Client: The target is a DUF4232 domain-containing protein, possibly a single domain of it: MYQAGVRPEGTGTGAAIVEFTNVSGKPCVVQGHPTVAGAGNGSPEKNRPLKVTPSGSASKVLVAPGGKAWTKLTFVQVQGEADGYCVSGSTPVTYPTLVVGLPAAGSHQVALDDGVLAECDDKVTVTAVSATKPS

The starting design is a 65-residue minibinder: MEKRVIVNGIEYIVKLHVDDDGRYYWAGDNLKTEYSINQPIPKEIAEKSESEVLEYMIEQIKKLQ

Predicted starting complex, target first:
Amino acid sequence: MYQAGVRPEGTGTGAAIVEFTNVSGKPCVVQGHPTVAGAGNGSPEKNRPLKVTPSGSASKVLVAPGGKAWTKLTFVQVQGEADGYCVSGSTPVTYPTLVVGLPAAGSHQVALDDGVLAECDDKVTVTAVSATKPS
Amino acid sequence: MEKRVIVNGIEYIVKLHVDDDGRYYWAGDNLKTEYSINQPIPKEIAEKSESEVLEYMIEQIKKLQ
């Protein structure tokens, strides 16, 4: 099960922390840098993949039943209030959900608990999955 | 808390965390392999002394070995 929230992390930079919870009765192993696509509330197959830049070295995380693993996404955030703008001149895009994929865990649609992901340039920097929640 | 422990000759770094919902979990890094571990820990254990919490974590690591 995946959950995610978004927050600002600085002027022009936003972050989303994706939390994986092992809801099965047996241990699972997750590893690597997830894939990320923006999606609406409807069909997750209608998604828009973002360009992922990996951050950090991938390691394996053994997630016990009820345990958790996390990845942090950072991205250029849409600026301004009304229509918003991107400093690069690209067209801003907002997403209420993400489709997040991990090797061996598959792809899952994740609702954003704290709002929408408003990004520029269709790209994101992603940390490797971790046994500790990123700050 | 973050502590180094040795279990059967293998060094781990263990950490205790609480999430925003007040749930406790521990994370452990096996310094010999590429694996780390995340496991929930009961509140009544997590709120004990540091040495008691470390003893619990060590016992959990032994079960995985």

How does it sit on the target?

Consultant: All the structures and binding changes here are computed predictions, not laboratory measurements. The binder's fourth strand pairs with a target strand, with backbone hydrogen bonds from binder E34, S36 and N38 to the target stretch containing K60, L62 and A64. Binder Y35, I37 and L64 gather around target L62. On the binder's third strand, Y25 rests against target W70 and A27 against target A131.

Client: Tell me whether N38->W leaves the binder binding better or worse than the starting design.

Consultant: Far worse, the prediction says. Besides pairing strands, binder N38 nestles against target K68 and A131 and hydrogen-bonds to their backbones. With tryptophan, no reliable bound arrangement emerges. The large ring probably cannot fit there or replace the small amide's bonds. The starting design remains the parent sequence, meaning the best so far, on which mutations are made.

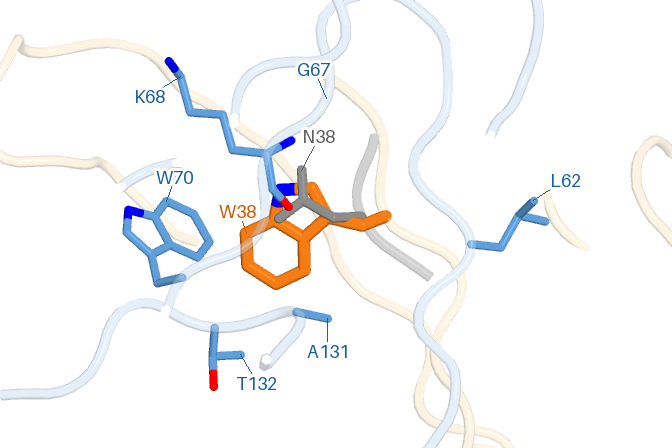
N38->W is overlaid on the parent pose, with the old side chain gray, the new one orange and target residues, including K68, W70 and A131, blue. Throughout, dashed lines are the polar contacts of just the one model drawn; only those that persist from model to model count as bonds in the text.

Client: Does Y25->L + P40->H weaken or strengthen binding?

Consultant: It weakens predicted binding sharply. In the parent, binder Y25 meets target W70, and the loop residue P40 lies against target G66 and G67. The mutant's placement is uncertain. Losing the aromatic contact could be responsible, but neither mutation is tested alone.

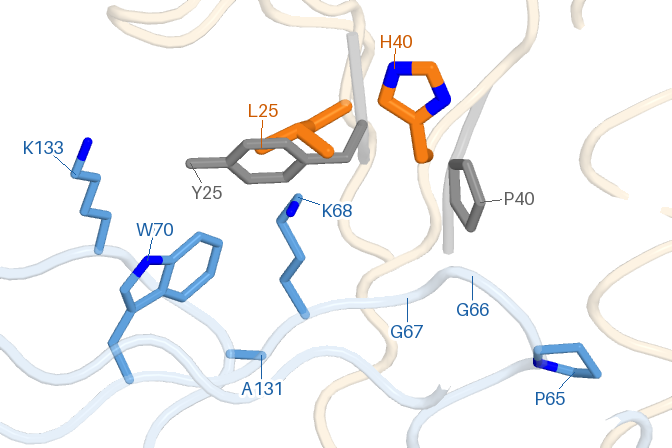
Y25->L + P40->H is shown with target G66, G67 and W70.

Client: How is the thermodynamic favourability of binding affected by N38->D?

Consultant: It is predicted to fall steeply, with no convincing complex. Aspartate is about the size of asparagine, but it is charged and its side chain cannot donate a hydrogen bond. That suggests the backbone of target K68 and A131 needs the amide's chemistry as well as its shape.

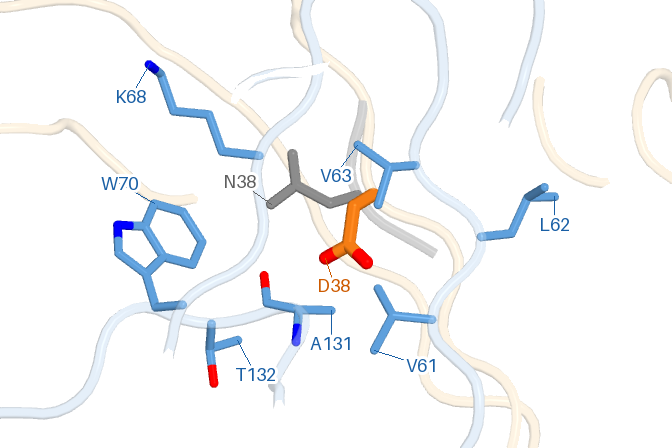
N38->D is overlaid on the parent pose near target L62, K68 and A131.

Client: Is S36->F + I37->M + N38->Q better or worse than the parent sequence?

Consultant: Much worse, as modelled. These mutations span the binder's pairing strand, where S36 bonds to target K60 and L62, I37 leans on target L62, and N38 reaches target K68 and A131. The mutant has no dependable pose. Added bulk may hold the strands apart, though the blame cannot be divided.

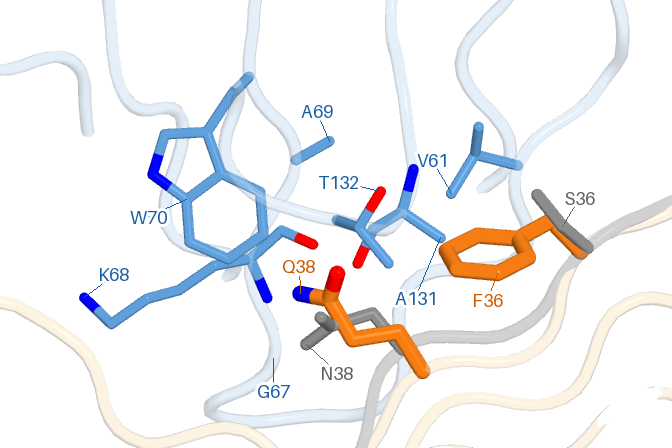
S36->F + N38->Q is overlaid on the parent pose near target V61, K68 and A131.

Client: Does Y35->D weaken or strengthen binding?

Consultant: It strengthens predicted binding. On the binder's fourth strand, tyrosine lies against target K60 and L62. Aspartate gives up the L62 contact but stays against K60 and hydrogen-bonds to its backbone, while binder E34 loses its own backbone bond to that lysine. A negative side chain plausibly suits this positive neighbour. This mutant becomes the parent sequence.

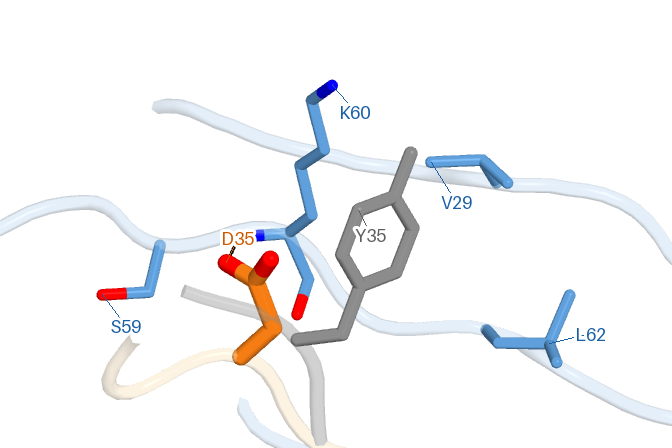
Y35->D is shown with target V29, S59, K60 and L62.

Client: What does E34->Q + D35->E do to the favourability of binding?

Consultant: It goes up in the prediction. Binder position 34 keeps a backbone hydrogen bond to target S59, and E35 still touches target K60, though without aspartate's hydrogen bond. Elsewhere, binder H17 takes over target W70, binder Y25 shifts to target G67 and K68, and binder L64 leaves target L62. These exchanges don't clearly explain the gain. Both mutations carry forward.

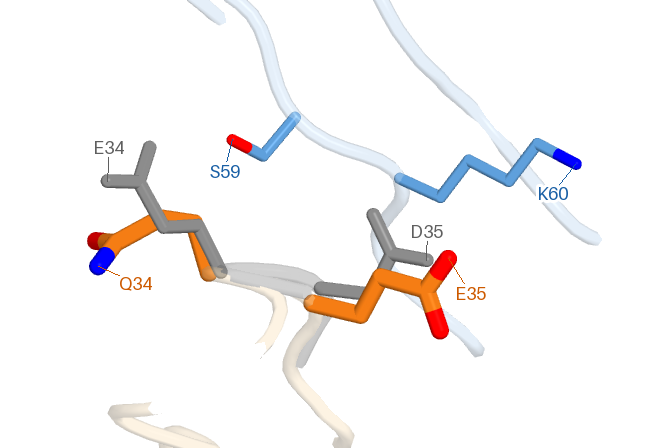
E34->Q + D35->E is shown with target S59 and K60.

Client: Tell me whether E35->R makes binding better or worse.

Consultant: Far worse, by the prediction. The parent's glutamate sits against target K60, whereas the arginine mutant cannot be placed with confidence. Repulsion between two positive side chains is the likely cause.

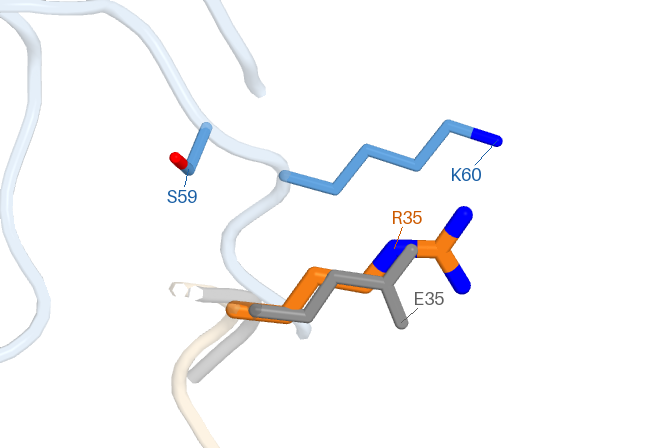
E35->R is overlaid on the parent pose beside target S59 and K60.

Client: Does Q34->E + S36->M + N38->M weaken or strengthen binding?

Consultant: It is expected to weaken it greatly. In the parent, all three positions hydrogen-bond along the target stretch from S59 to A64, and the mutant has no clear docking position. Methionine lacks the polar amide of binder N38, which may matter, but the other mutations could contribute.

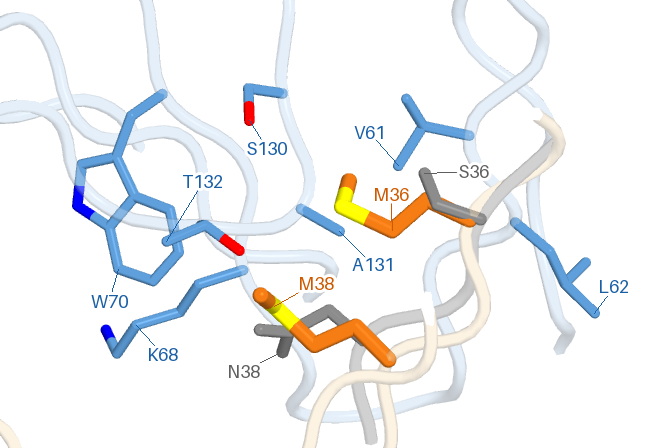
S36->M + N38->M is overlaid on the parent pose near target V61, L62, K68 and A131.

Client: How does A27->K affect the favourability of binding?

Consultant: Computed favourability goes down, although the binder still docks. Lysine keeps alanine's contact with target A131 and adds packing and a hydrogen bond to target T132. Binder D20 gains a salt bridge to target K133, but binder R23 approaches the like-charged target K68. Binder Y25 also leaves target G67 and K68, replacing binder H17 on target W70. The rearrangement may cost more than the new bonds repay, and the parent sequence stands.

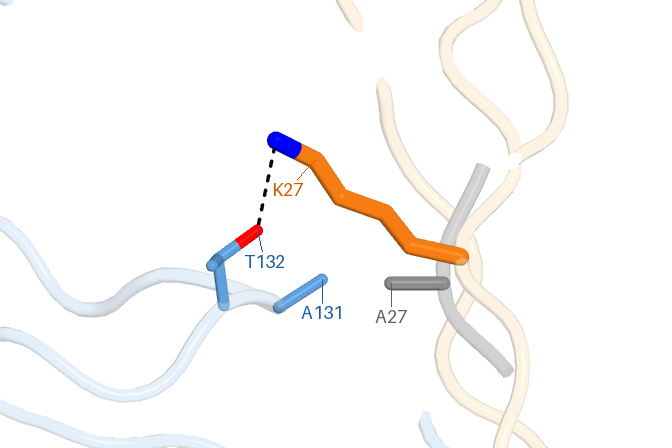
A27->K is shown with target A131 and T132.

Client: Does H17->G + A27->I + N38->K bind better or worse than the parent sequence?

Consultant: Much worse, in the prediction, and no trustworthy pose remains. Glycine removes the second-strand side chain that touches target W70, isoleucine adds bulk beside target A131, and lysine puts a positive charge near target K68. Any of these could hurt.

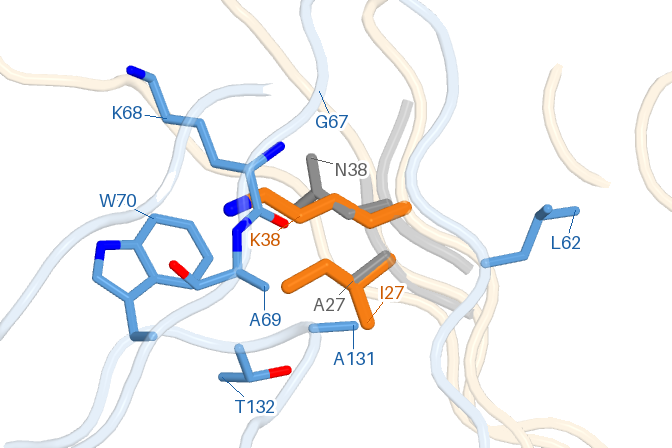
A27->I + N38->K is overlaid on the parent pose near target K68, W70 and A131.

Client: Does E35->Y + I37->L weaken or strengthen binding?

Consultant: It weakens modelled binding severely. Binder E35 and I37 rest on target K60 and L62 respectively, and the mutant has no well-defined placement. Losing the acid probably hurts, but the starting design docks with tyrosine there, so the leucine or the surrounding sequence may also matter.

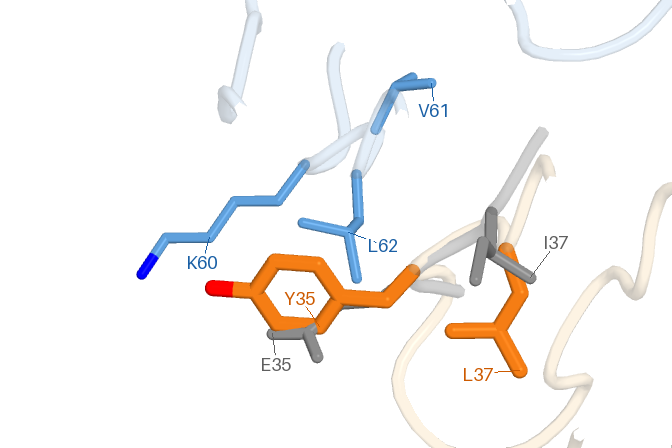
E35->Y + I37->L is overlaid on the parent pose beside target K60, V61 and L62.

Client: How is the favourability of binding affected by A27->G?

Consultant: It is predicted to drop a long way. Binder A27 touches target A131, and without its methyl group the complex becomes uncertain. Glycine may both leave a gap and loosen the binder's third strand through its flexibility.

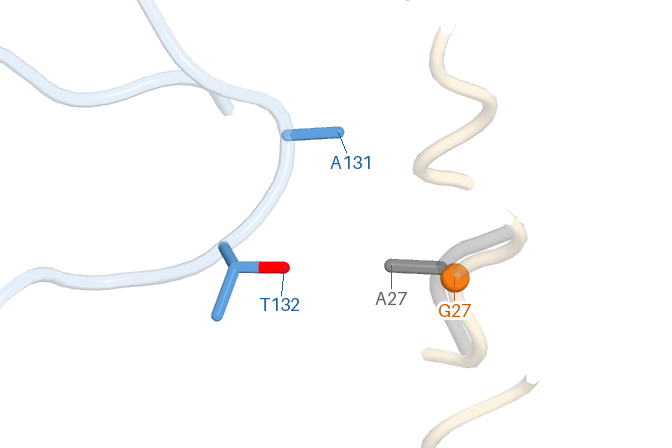
A27->G is overlaid on the parent pose beside target A131 and T132.

Client: Tell me whether D19->A + A27->S leaves binding better or worse.

Consultant: Far worse, as computed, with no reliable pose. Binder D19, on the second strand, only grazes target K68, while binder A27 sits against target A131. A polar hydroxyl may suit that small nonpolar contact poorly, but losing the aspartate's charge cannot be ruled out as a cause.

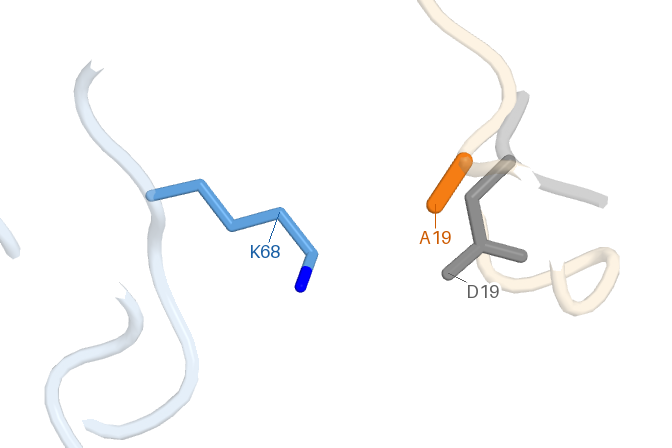
D19->A is overlaid on the parent pose beside target K68.

Client: Does K15->F + H17->M + A27->L weaken or strengthen binding?

Consultant: Predicted binding weakens greatly. Binder K15, H17 and A27 meet target T132, W70 and A131 respectively, and the more hydrophobic replacements yield no credible complex. Leucine may crowd alanine's spot, though this mutant doesn't isolate that effect.

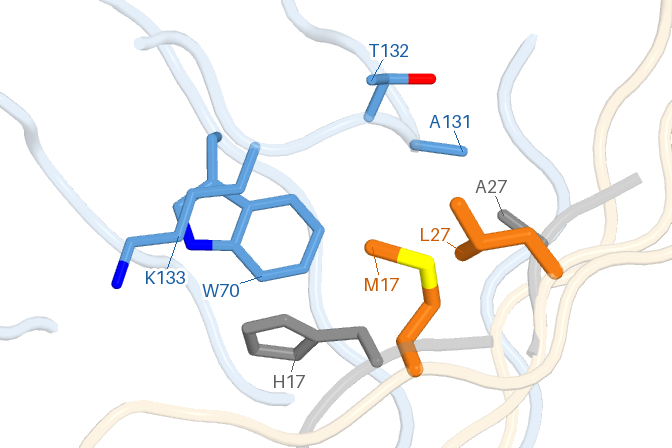
H17->M + A27->L is shown with target W70, A131, T132 and K133.

Client: What happens to the favourability of binding with S36->T + Q39->S + P40->H?

Consultant: It rises, according to the prediction. Binder T36 keeps the backbone bonds to target K60 and L62 and adds contact with target A131. Binder Q39 rests on target A64, and binder P40 on target P65, G66 and G67, whereas their replacements only brush that region.

Elsewhere, binder H17 moves from target W70 to T132, binder Y25 leaves target G67 and K68, and binder D19 meets target K133 while nearing the like-charged target E19. Threonine's extra methyl and its preference for strands could explain the gain, but no mutation can be credited alone. All three enter the parent sequence.

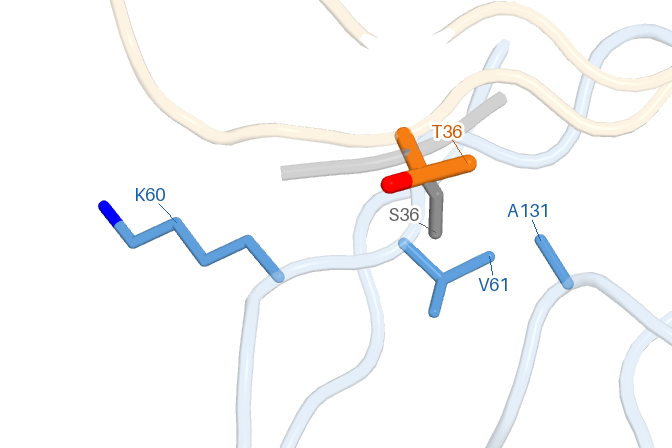
S36->T is shown with target K60, V61 and A131.

Client: Is binding better or worse with D19->Y + T36->W + N38->L?

Consultant: It is expected to be far worse, and the binder's position is unresolved. Tyrosine cannot keep binder D19's salt bridge to target K133, tryptophan is very bulky for threonine's place beside target A131, and leucine has no amide to offer the target backbone. Their separate costs are unknown.

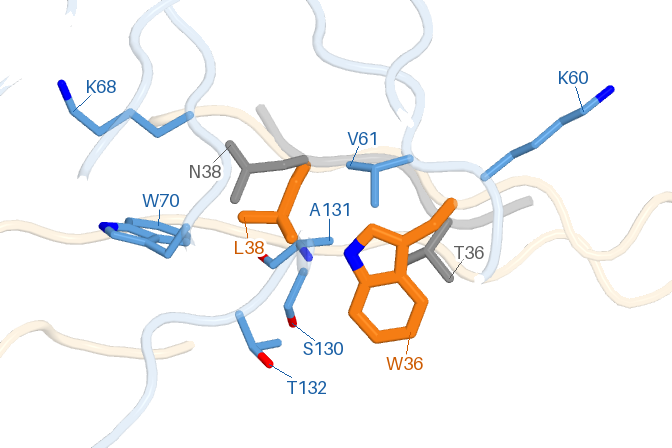
T36->W + N38->L is overlaid on the parent pose near target K60, K68, W70 and A131.

Client: Does D21->G + Y25->F + N38->L weaken or strengthen binding?

Consultant: It weakens it sharply in the prediction. In the parent, the binder's loop residue D21 forms a salt bridge with target K133. Binder Y25 hydrogen-bonds to that lysine's backbone while resting on target W70 and T132. The mutant lacks the acid, the hydroxyl and binder N38's amide, which together may explain why it finds no convincing pose.

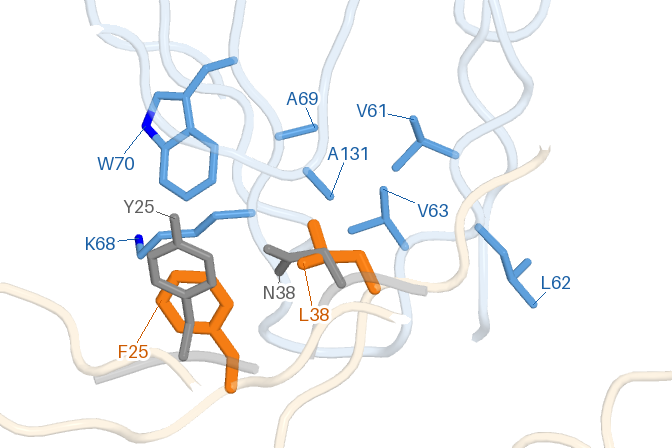
Y25->F + N38->L is shown with target L62, K68, W70 and A131.

Client: How does E35->R affect the favourability of binding in the current parent sequence?

Consultant: Predicted favourability falls steeply. Binder E35 now lies against target K60 and L62, and arginine again leaves the docking uncertain. The same result in a different background supports the idea that positive charge is unwelcome beside target K60.

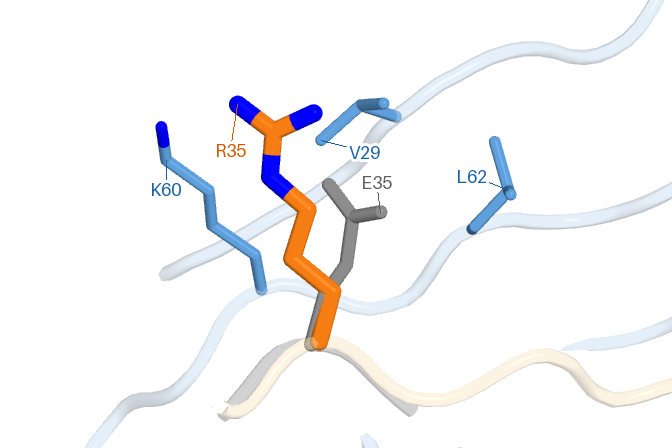
E35->R is overlaid on the parent pose near target V29, K60 and L62.

Client: Which design comes out best overall?

Consultant: The one carrying E34->Q + Y35->E + S36->T + Q39->S + P40->H relative to the start: MEKRVIVNGIEYIVKLHVDDDGRYYWAGDNLKTQETINSHIPKEIAEKSESEVLEYMIEQIKKLQ

It is predicted to bind far better than the starting design, with a confidently modelled interface.

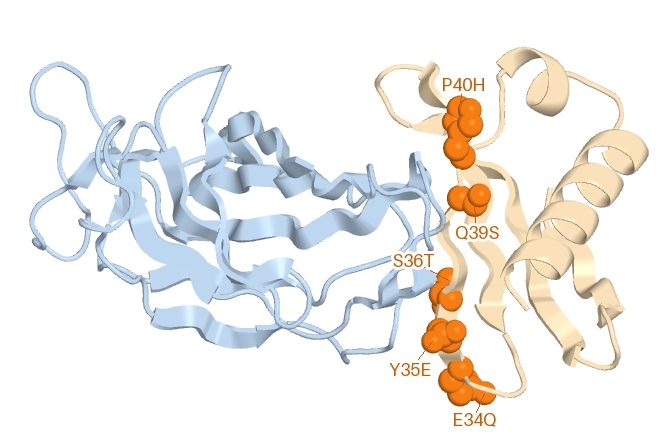
The whole final complex shows the target in pale blue and the binder in pale orange, with side chains that differ from the start as orange spheres.

Client: So what does this target want from a binder?

Consultant: The predictions favour a binder strand paired with the backbone of target K60, L62 and A64. Along it, they favour asparagine at 38, whose amide suits the backbone of target K68 and A131, and an acid at 35 beside target K60. Threonine at 36 reaches target A131 and isoleucine at 37 covers target L62, though neither position is varied alone.

On the neighbouring binder strand, alanine is preferred at 27 over glycine or lysine, even though it is not among the final design's main contacts. Binder Y25 supplies an aromatic ring for target W70, binder D19, D20 and D21 form salt bridges with target K133, and binder R23 pairs with target E19. Support for these comes from the modelled contacts and, at most, combined mutations.

The predictions argue against replacing binder N38, putting arginine at 35, or either stripping or lengthening the side chain at 27. More tentatively, they disfavour bulky residues at 36 and trading the interface's polar groups for hydrophobic ones.